# Shaping a nanobody against pyridoxamine 5'-phosphate oxidase

Target, a bacterial pyridoxamine 5'-phosphate oxidase: MPDRRDDVLEYLDNHNVATLATVGPDGPWAAAVFYCNDGFALEFLSSPRSRHVQNLTHNSRCSAAIHEDYRGWTEIRGIQIEGVVRVLTDTRRAAAIARYESKFPMIRPDQAAEPIRAALERVEWYELIADRCFFTDNSLGFGHRDEIAVS

Starting nanobody: QVQLVESGGGLVQAGDSLTLSCAASGRTDDVEFMGWFRQHPGKEREFVASIDLYSGGTYYADSVKGRFTISRDDVKNMVYLQMNSLKPEDTAVYYCAAGGIQILIGGLKDAAYWGQGTQVTVSS

The two are predicted to dock like this:
Amino acid sequence: MPDRRDDVLEYLDNHNVATLATVGPDGPWAAAVFYCNDGFALEFLSSPRSRHVQNLTHNSRCSAAIHEDYRGWTEIRGIQIEGVVRVLTDTRRAAAIARYESKFPMIRPDQAAEPIRAALERVEWYELIADRCFFTDNSLGFGHRDEIAVS
Amino acid sequence: QVQLVESGGGLVQAGDSLTLSCAASGRTDDVEFMGWFRQHPGKEREFVASIDLYSGGTYYADSVKGRFTISRDDVKNMVYLQMNSLKPEDTAVYYCAAGGIQILIGGLKDAAYWGQGTQVTVSS
């Protein structure tokens, strides 16, 4: 049987933005972050002062959606992930930074413009560890959605 | 949810000065930067100036350095763009923008809040 895991990993490699759904005292919040991935784990940077990180400090449960702005029903493809977010430290942090810089070279220390360099001094690094992953692919039928094994 | 309202645009002569204002309201706790972009007729929006709301650092496009100054009033949640020595080339719709590091990484299309724009016209 073909394994859709590779299709999902390819989709993640070819997309740049995940919309995170977080929950805090003021209710749900949707925030777009640029991500890289280590398998099904989504890695991103953000300010600890952002609403989505404040929410994650309160409740580390998070879901994410990755998709395009499709013009028609039959073109819809997308990934939904449920999981928990953790702060990256030590070697995991260093590895995530290397992956992220490879994907987004404008943040590399030797290439970053002054506004980016200043903001990078205030960020922390995070990883969404997937518990469940779903892949919607309407090319296989209306509303076709597979749950993908993440381990 | 951040709402941005620009004011201060208008018609001026080359060499004149104008001050643009941007009032921010709503939930601003995840806004790290505010700035100004402009759109010349038939072109995409281009960066003009920004201010880092935590450090106070200011940043300018090369085309406006020395002529434009961005500043803020934290009590009023206001950001200002002082435009001096205006040239006909400065004619554009000027937009206030707000956001965080994601707008700096990917540009302003997906992660920024935008105002409605204010027209600045500089006649020769």
């Amino acid at each position: 049987m073909p394994d859709r895991r590779d299709d999902v990993l390819e989709y993640l490699d070819n997309h740049n933005v995940a919309t995170l759904a977080t929950v805090g005292p003021d209710g749900p919040w949707a925030a777009a972050v640029f991500y890289c991935n280590d398998g099904f784990a989504l890695e991103f940077l953000s300010s600890p002062r952002s609403r989505h990180v404040q929410n994650l400090t309160h409740n580390s449960r998070c879901s994410a959606a990755i998709h395009e702005d499709y013009r028609g029903w039959t073109e819809i493809r997308g990934i939904q992930i449920e999981g928990v977010v953790r702060v990256l430290t030590d070697t995991r942090r260093a590895a995530a930074i290397a992956r992220y810089e490879s994907k987004f070279p404008m943040i590399r220390p030797d290439q970053a413009a002054e506004p980016i360099r200043a903001a990078l001094e205030r960020v922390e690094w995070y990883e969404l560890i997937a518990d469940r992953c779903f892949f919607t692919d309407n090319s296989l039928g209306f509303g076709h959605r597979d749950e993908i094994a993440v381990s | 949810q951040v709402q941005l309202v620009e004011s201060g645009g208008g018609l001026v002569q080359a060499g004149d000065s104008l001050t643009l204002s941007c009032a921010a309201s709503g939930r601003t706790d995840d806004v790290e930067f505010m700035g100004w972009f402009r759109q010349h007729p038939g072109k995409e929006r281009e960066f003009v100036a920004s201010i880092d709301l935590y450090s106070g650092g200011t940043y300018y496009a090369d085309s406006v350095k020395g002529r434009f100054t961005i500043s803020r009033d934290d009590v009023k949640n206001m950001v200002y763009l002082q435009m001096n020595s205006l040239k006909p080339e400065d004619t554009a719709v000027y937009y206030c923008a707000a956001g965080g590091i994601q707008i700096l990484i990917g540009g302003l299309k997906d992660a920024a809040y935008w105002g409605q724009g204010t027209q600045v016209t500089v006649s020769s």

The site spans the target's strand residues V33, F34 and L45, a polar stretch from S47 to R51, and the segment from E114 to V123. The binder's CDR3 lays mostly hydrophobic side chains against the strands and nearby helices, while its E32 and D52 form salt bridges with target R122.

Every structure and binding outcome here is predicted, and none is measured. Numbering runs sequentially along each chain, not by an antibody scheme. Each round mutates the best binder so far, called the parent sequence.

## Round 1: G99->Y

Binder G99, in CDR3, has no lasting contact with the target. With G99->Y, the binder is expected to bind much more tightly.

The tyrosine makes no lasting contact either, and binder I105 loses its packing on target F104, so the contacts do not explain the gain. Replacing a flexible glycine may steady the loop. The mutation joins the parent sequence.

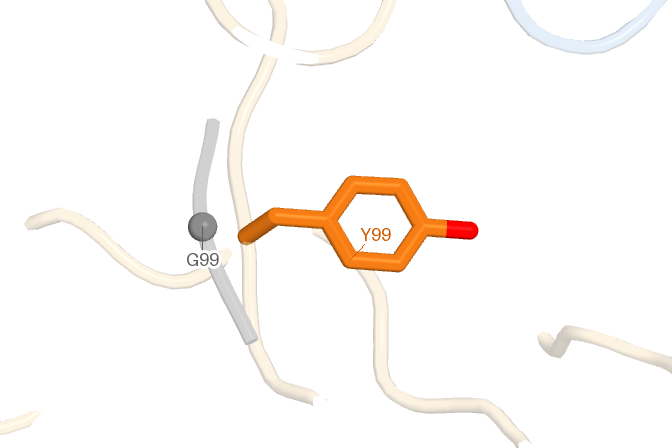
G99->Y, with no target residue near enough to draw; close-ups show old side chains in gray, new ones in orange and target residues in blue. Here and below, any dashes link polar atoms that lie close in one sampled model; the text counts only contacts that most of the models share.

## Round 2: I103->A, L104->P and A111->F

Of these CDR3 residues, only L104 touches the target, at P115 and I116. Predicted binding with the three mutations goes down sharply.

No reliable bound arrangement emerges. Proline could distort the loop and weaken its hydrophobic packing, but the effects cannot be separated here. All three are discarded.

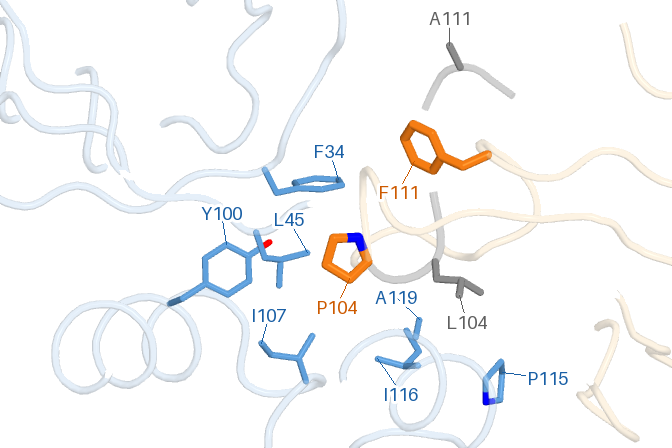
L104->P and A111->F, with target residues including P115, I116 and A119.

## Round 3: F33->W, Y59->L and L104->T

In the parent sequence, F33 of CDR1 rests on target P115 and A119, Y59 of CDR2 on target E114 and P115, and L104 on target P115 and I116. Once these mutations are made, the binder is predicted to grip far more loosely.

The model cannot place this variant with confidence. Reshaping so much of the packing around target P115 may spoil the fit, and none of the mutations is kept.

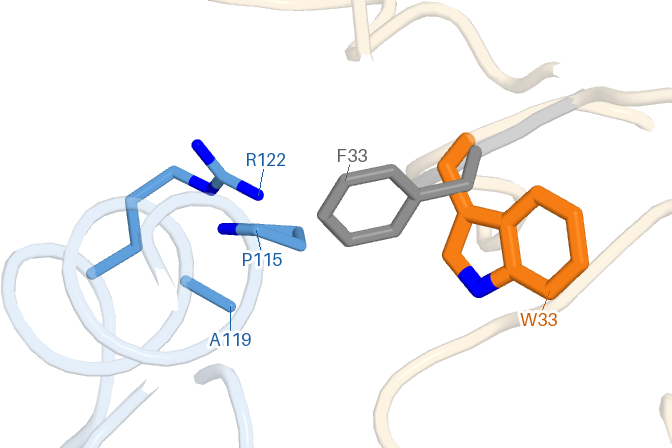
F33->W beside target P115, A119 and R122.

## Round 4: A111->F

Binder A111 has no persistent target contact. In predicted binding, A111->F alone makes the binder far inferior to the parent sequence.

The phenylalanine finds no partner. Binder F33 trades target P115 for R122, and binder F47 meets target E114 and P115. Binder R27 loses its salt bridge to target D26, and binder D30 leaves target S50. The bulky ring probably disturbs the interface indirectly, which may also have contributed in round 2. Alanine stays.

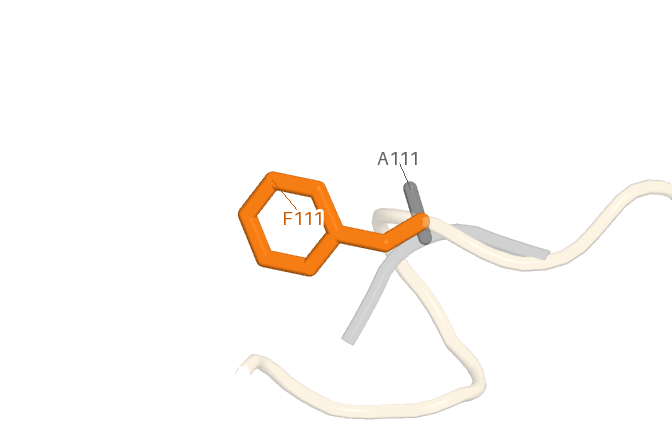
A111->F, with no target residue close enough to show.

## Round 5: D52->E, Y54->R and L108->G

In CDR2, D52 pairs with target R122, and Y54 lies against target R49 and R122. L108, in CDR3, has no steady partner. With these mutations, the binder is expected to bind much more tightly.

The binder shifts position. Its E52 hydrogen-bonds to target S47 and packs on R49. Its R54 hydrogen-bonds to the backbone of target R49 and lies against S50 and R51, despite the latter's like charge. Binder G108 only grazes target I116. Elsewhere, binder R27 and D30 disengage, while binder F33 meets target R122 and framework F37 meets target E114 and P115.

Long polar side chains plausibly suit the hydrogen-bonding groups around target R49, though credit belongs to the set. All three mutations carry forward.

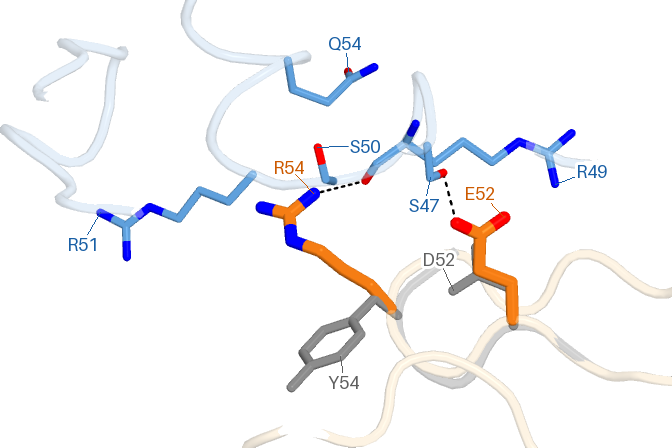
Y54->R and D52->E near target S47, R49, S50 and R51.

## Round 6: S55->L, Y99->T and K109->N

Binder S55 hydrogen-bonds to and packs on target R49. Binder Y99 now covers target P115 and A119, and binder K109 brushes target A113 through I116. With this trio, computed binding falls steeply.

No dependable complex is predicted. Leucine lacks serine's hydroxyl and threonine offers less surface than tyrosine, so either could contribute. The parent sequence stands.

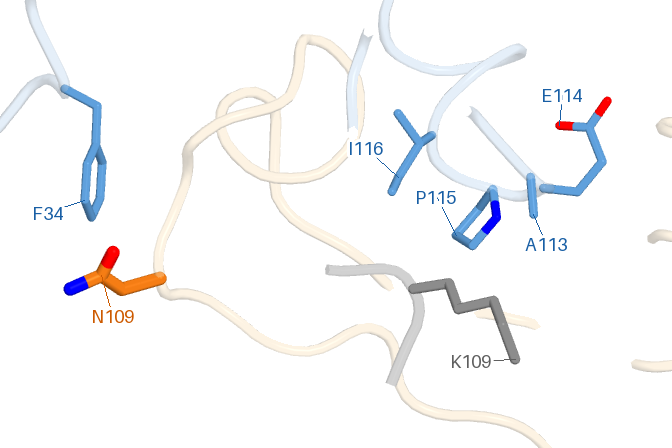
K109->N with target F34, A113, E114, P115 and I116.

## Round 7: E52->D

Binder E52 hydrogen-bonds to target S47 and rests against R49. Once E52->D restores the original residue, the modelled grip is far looser than that of the parent sequence.

Aspartate regains the salt bridge to target R122 but gives up S47 and R49, and binder R54 loses its backbone hydrogen bond. The charge is unchanged, so glutamate's extra methylene probably supplies the reach that holds CDR2 against this loop. E52 is retained.

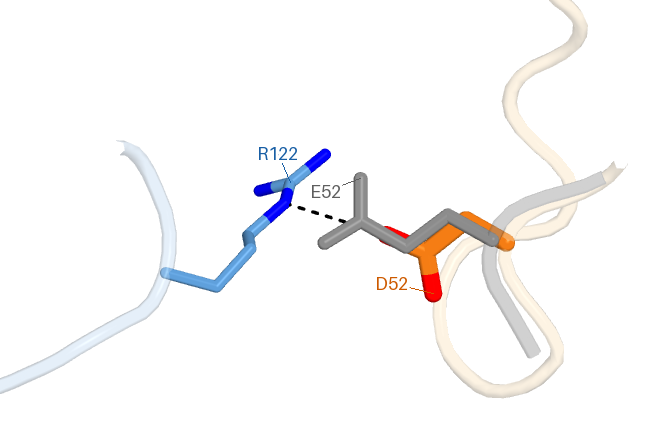
E52->D beside target R122.

## Round 8: L104->F

Binder L104 sits against target P115 and I116. For predicted binding, L104->F leaves the binder far inferior to the parent sequence.

The variant has no convincing docked position. Both side chains are hydrophobic, which suggests that shape matters: a rigid ring may not fit where leucine does. Leucine stays.

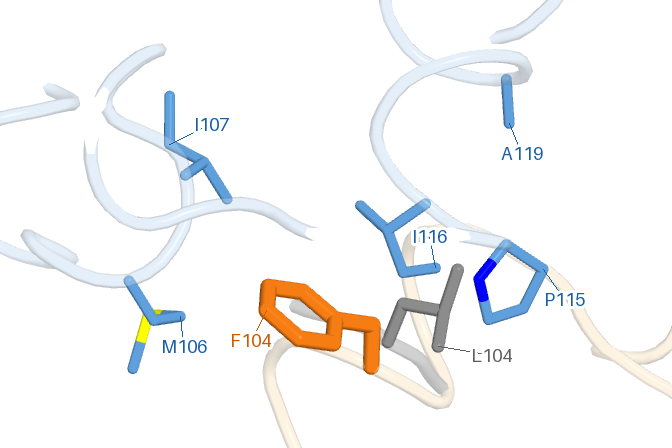
L104->F among target M106, I107, P115, I116 and A119.

## Round 9: K109->M

Binder K109 makes only glancing contact with target A113 through I116. With K109->M, the binder is expected to bind much less tightly.

Methionine packs on target A32 and the binder moves. Its F37 leaves target E114 and A118, its F47 trades target A118 for E114 and P115, and its Y59 reaches target A118. The new hydrophobic contact may draw the framework out of a better fit. The mutation is dropped.

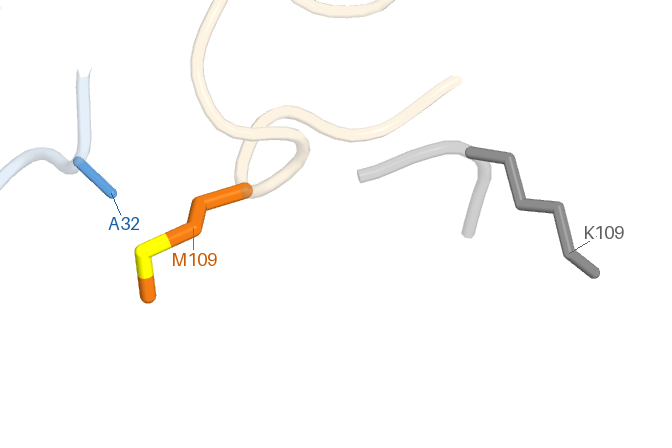
K109->M next to target A32.

## Round 10: I103->R

Binder I103, in CDR3, has no regular partner on the target. With I103->R, predicted binding goes up.

Arginine has no partner either, and binder Y59 loses a hydrogen bond to target R49, so the contacts leave the gain unexplained. A charged side chain may simply suit an exposed position. R103 enters the parent sequence.

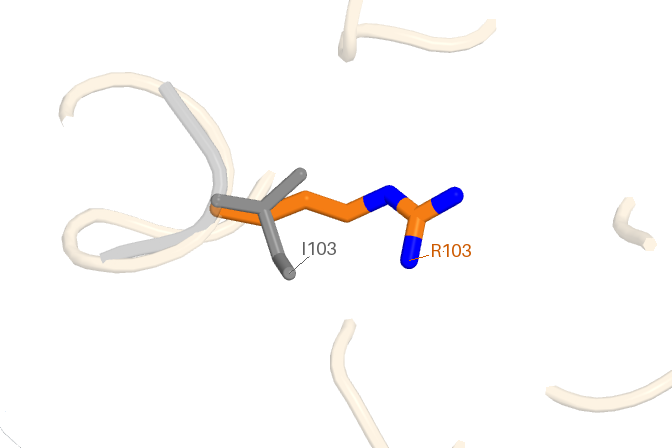
I103->R, with no target residue within drawing range.

## Round 11: F33->D, Y59->I and Y99->G

Binder F33 and Y59 both lean on target R122, and binder Y99 lies on target P115 and A119. Once all three change, the binder is predicted to hold the target far more loosely.

Binder D33 forms a salt bridge with target R122 and binder I59 still packs there, but G99 loses the tyrosine's contacts. Binder R54 lets go of target R49 and S50, and binder I101 moves from target S47 to L45, A119 and L120. Losing Y99 is a plausible cause, given round 1, but it is not isolated. The set is rejected.

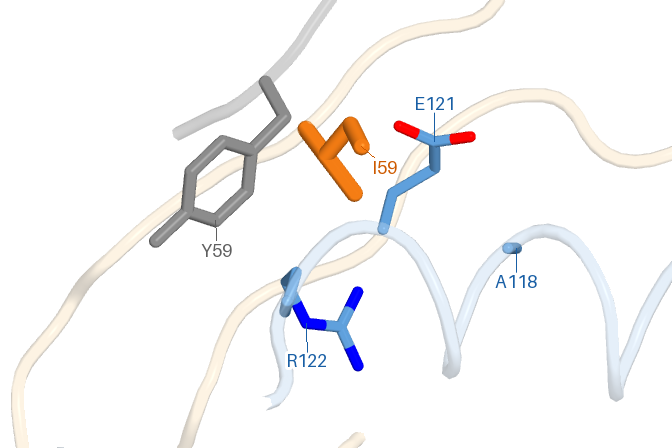
Y59->I near target A118, E121 and R122.

## Round 12: E52->F

Binder E52 engages target S47 and R49. In expected binding, E52->F makes the binder far inferior to the parent sequence.

No trustworthy placement is found. Phenylalanine adds bulk and cannot make glutamate's hydrogen bond. Together with round 7, this suggests that the position needs both reach and a polar tip. Glutamate remains.

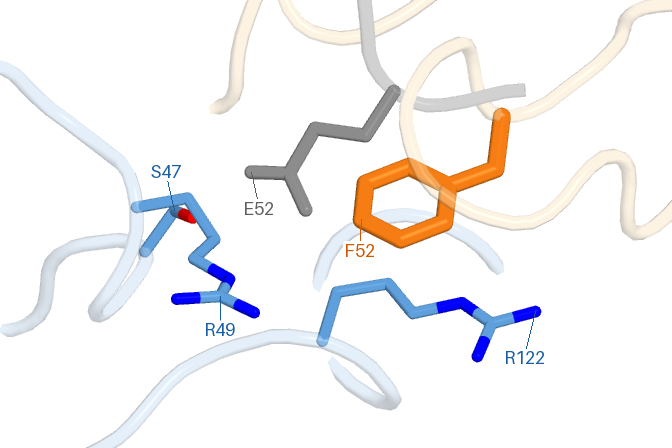
E52->F with target S47, R49 and R122.

## Round 13: R54->K, Y59->E and Y99->H

Binder R54 contacts target R49, S50 and R51, binder Y59 rests on target R122, and binder Y99 covers target P115 and A119. With these mutations, the binder is expected to bind much less tightly.

Binder E59 and H99 keep the same partners, and binder S50 and the backbone of G57 gain hydrogen bonds to target R122. Binder K54, however, loses steady contact. Lysine may be unable to replace arginine's broad hydrogen-bonding group, although the other mutations could also matter. None carries forward.

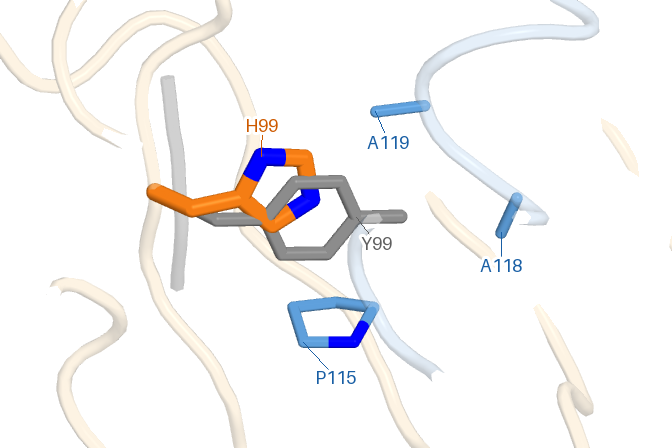
Y99->H against target P115, A118 and A119.

## Round 14: Y59->F

Binder Y59 packs against target R122. With Y59->F, predicted binding stays about the same.

The ring still rests on the arginine, so the hydroxyl appears dispensable. The parent sequence keeps tyrosine.

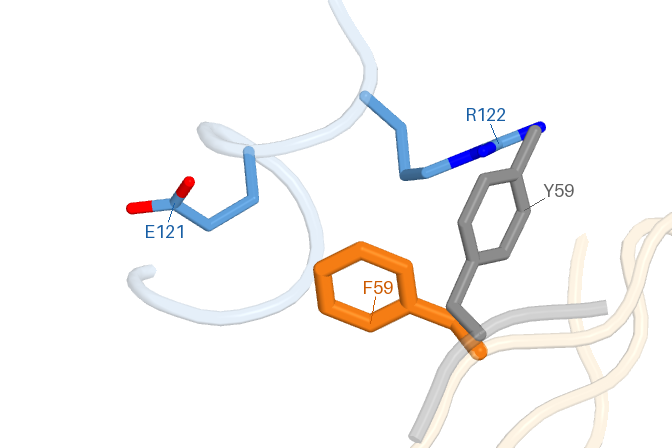
Y59->F beside target E121 and R122.

## Round 15: Y59->D

The parent sequence again presents Y59 to target R122. Once Y59->D is made, the binder is predicted to grip about as tightly as before.

Aspartate packs on the arginine without forming a salt bridge. Neither an aromatic ring nor a negative charge seems decisive here, and tyrosine stays.

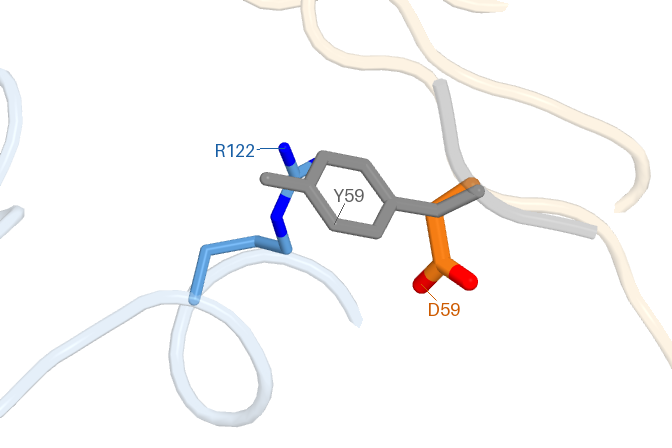
Y59->D next to target R122.

## What the target asks of a binder

The best design comes from round 10 and carries D52->E, Y54->R, G99->Y, I103->R and L108->G. It has a confidently modelled interface and is predicted to bind far better than the starting nanobody.

Final sequence: QVQLVESGGGLVQAGDSLTLSCAASGRTDDVEFMGWFRQHPGKEREFVASIELRSGGTYYADSVKGRFTISRDDVKNMVYLQMNSLKPEDTAVYYCAAYGIQRLIGGGKDAAYWGQGTQVTVSS

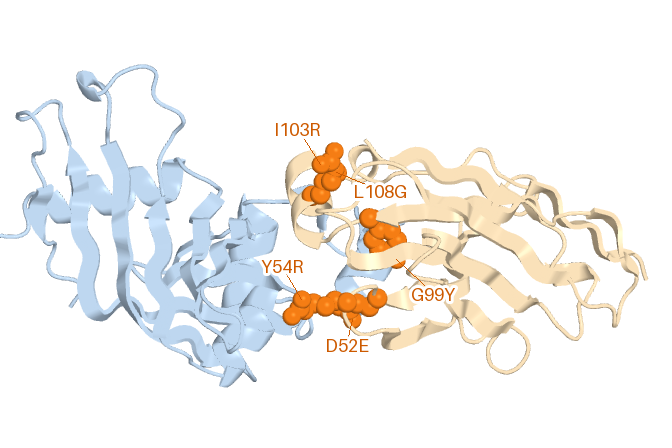
The final complex, with the target pale blue, the binder pale orange and side chains that differ from the start as orange spheres.

The predictions favor a mostly hydrophobic face against the target's helices and strands. Binder Y99 covers target P115 and A119, and L104 fits against target P115 and I116, with binder F37, F47, A112 and W114 extending the packing around target P115 and A118. Binder I101 meets target S47 and V123, I105 rests on target F34, L45, Y100 and F104, and Q102 hydrogen-bonds to the backbone of target F34 and L45. These last three binder positions are never varied, so their preferences remain untested.

At the target's S47 to R51 stretch, the predictions favor long polar side chains: glutamate at binder position 52 and, less certainly, arginine at 54. Binder position 59 accepts tyrosine, phenylalanine or aspartate, and arginine is preferred to isoleucine at 103.

They disfavor aspartate or phenylalanine at binder position 52, phenylalanine at 104 or 111, and methionine at 109. A salt bridge to target R122 does not appear worth losing the hydrogen bonds to target S47 and R49.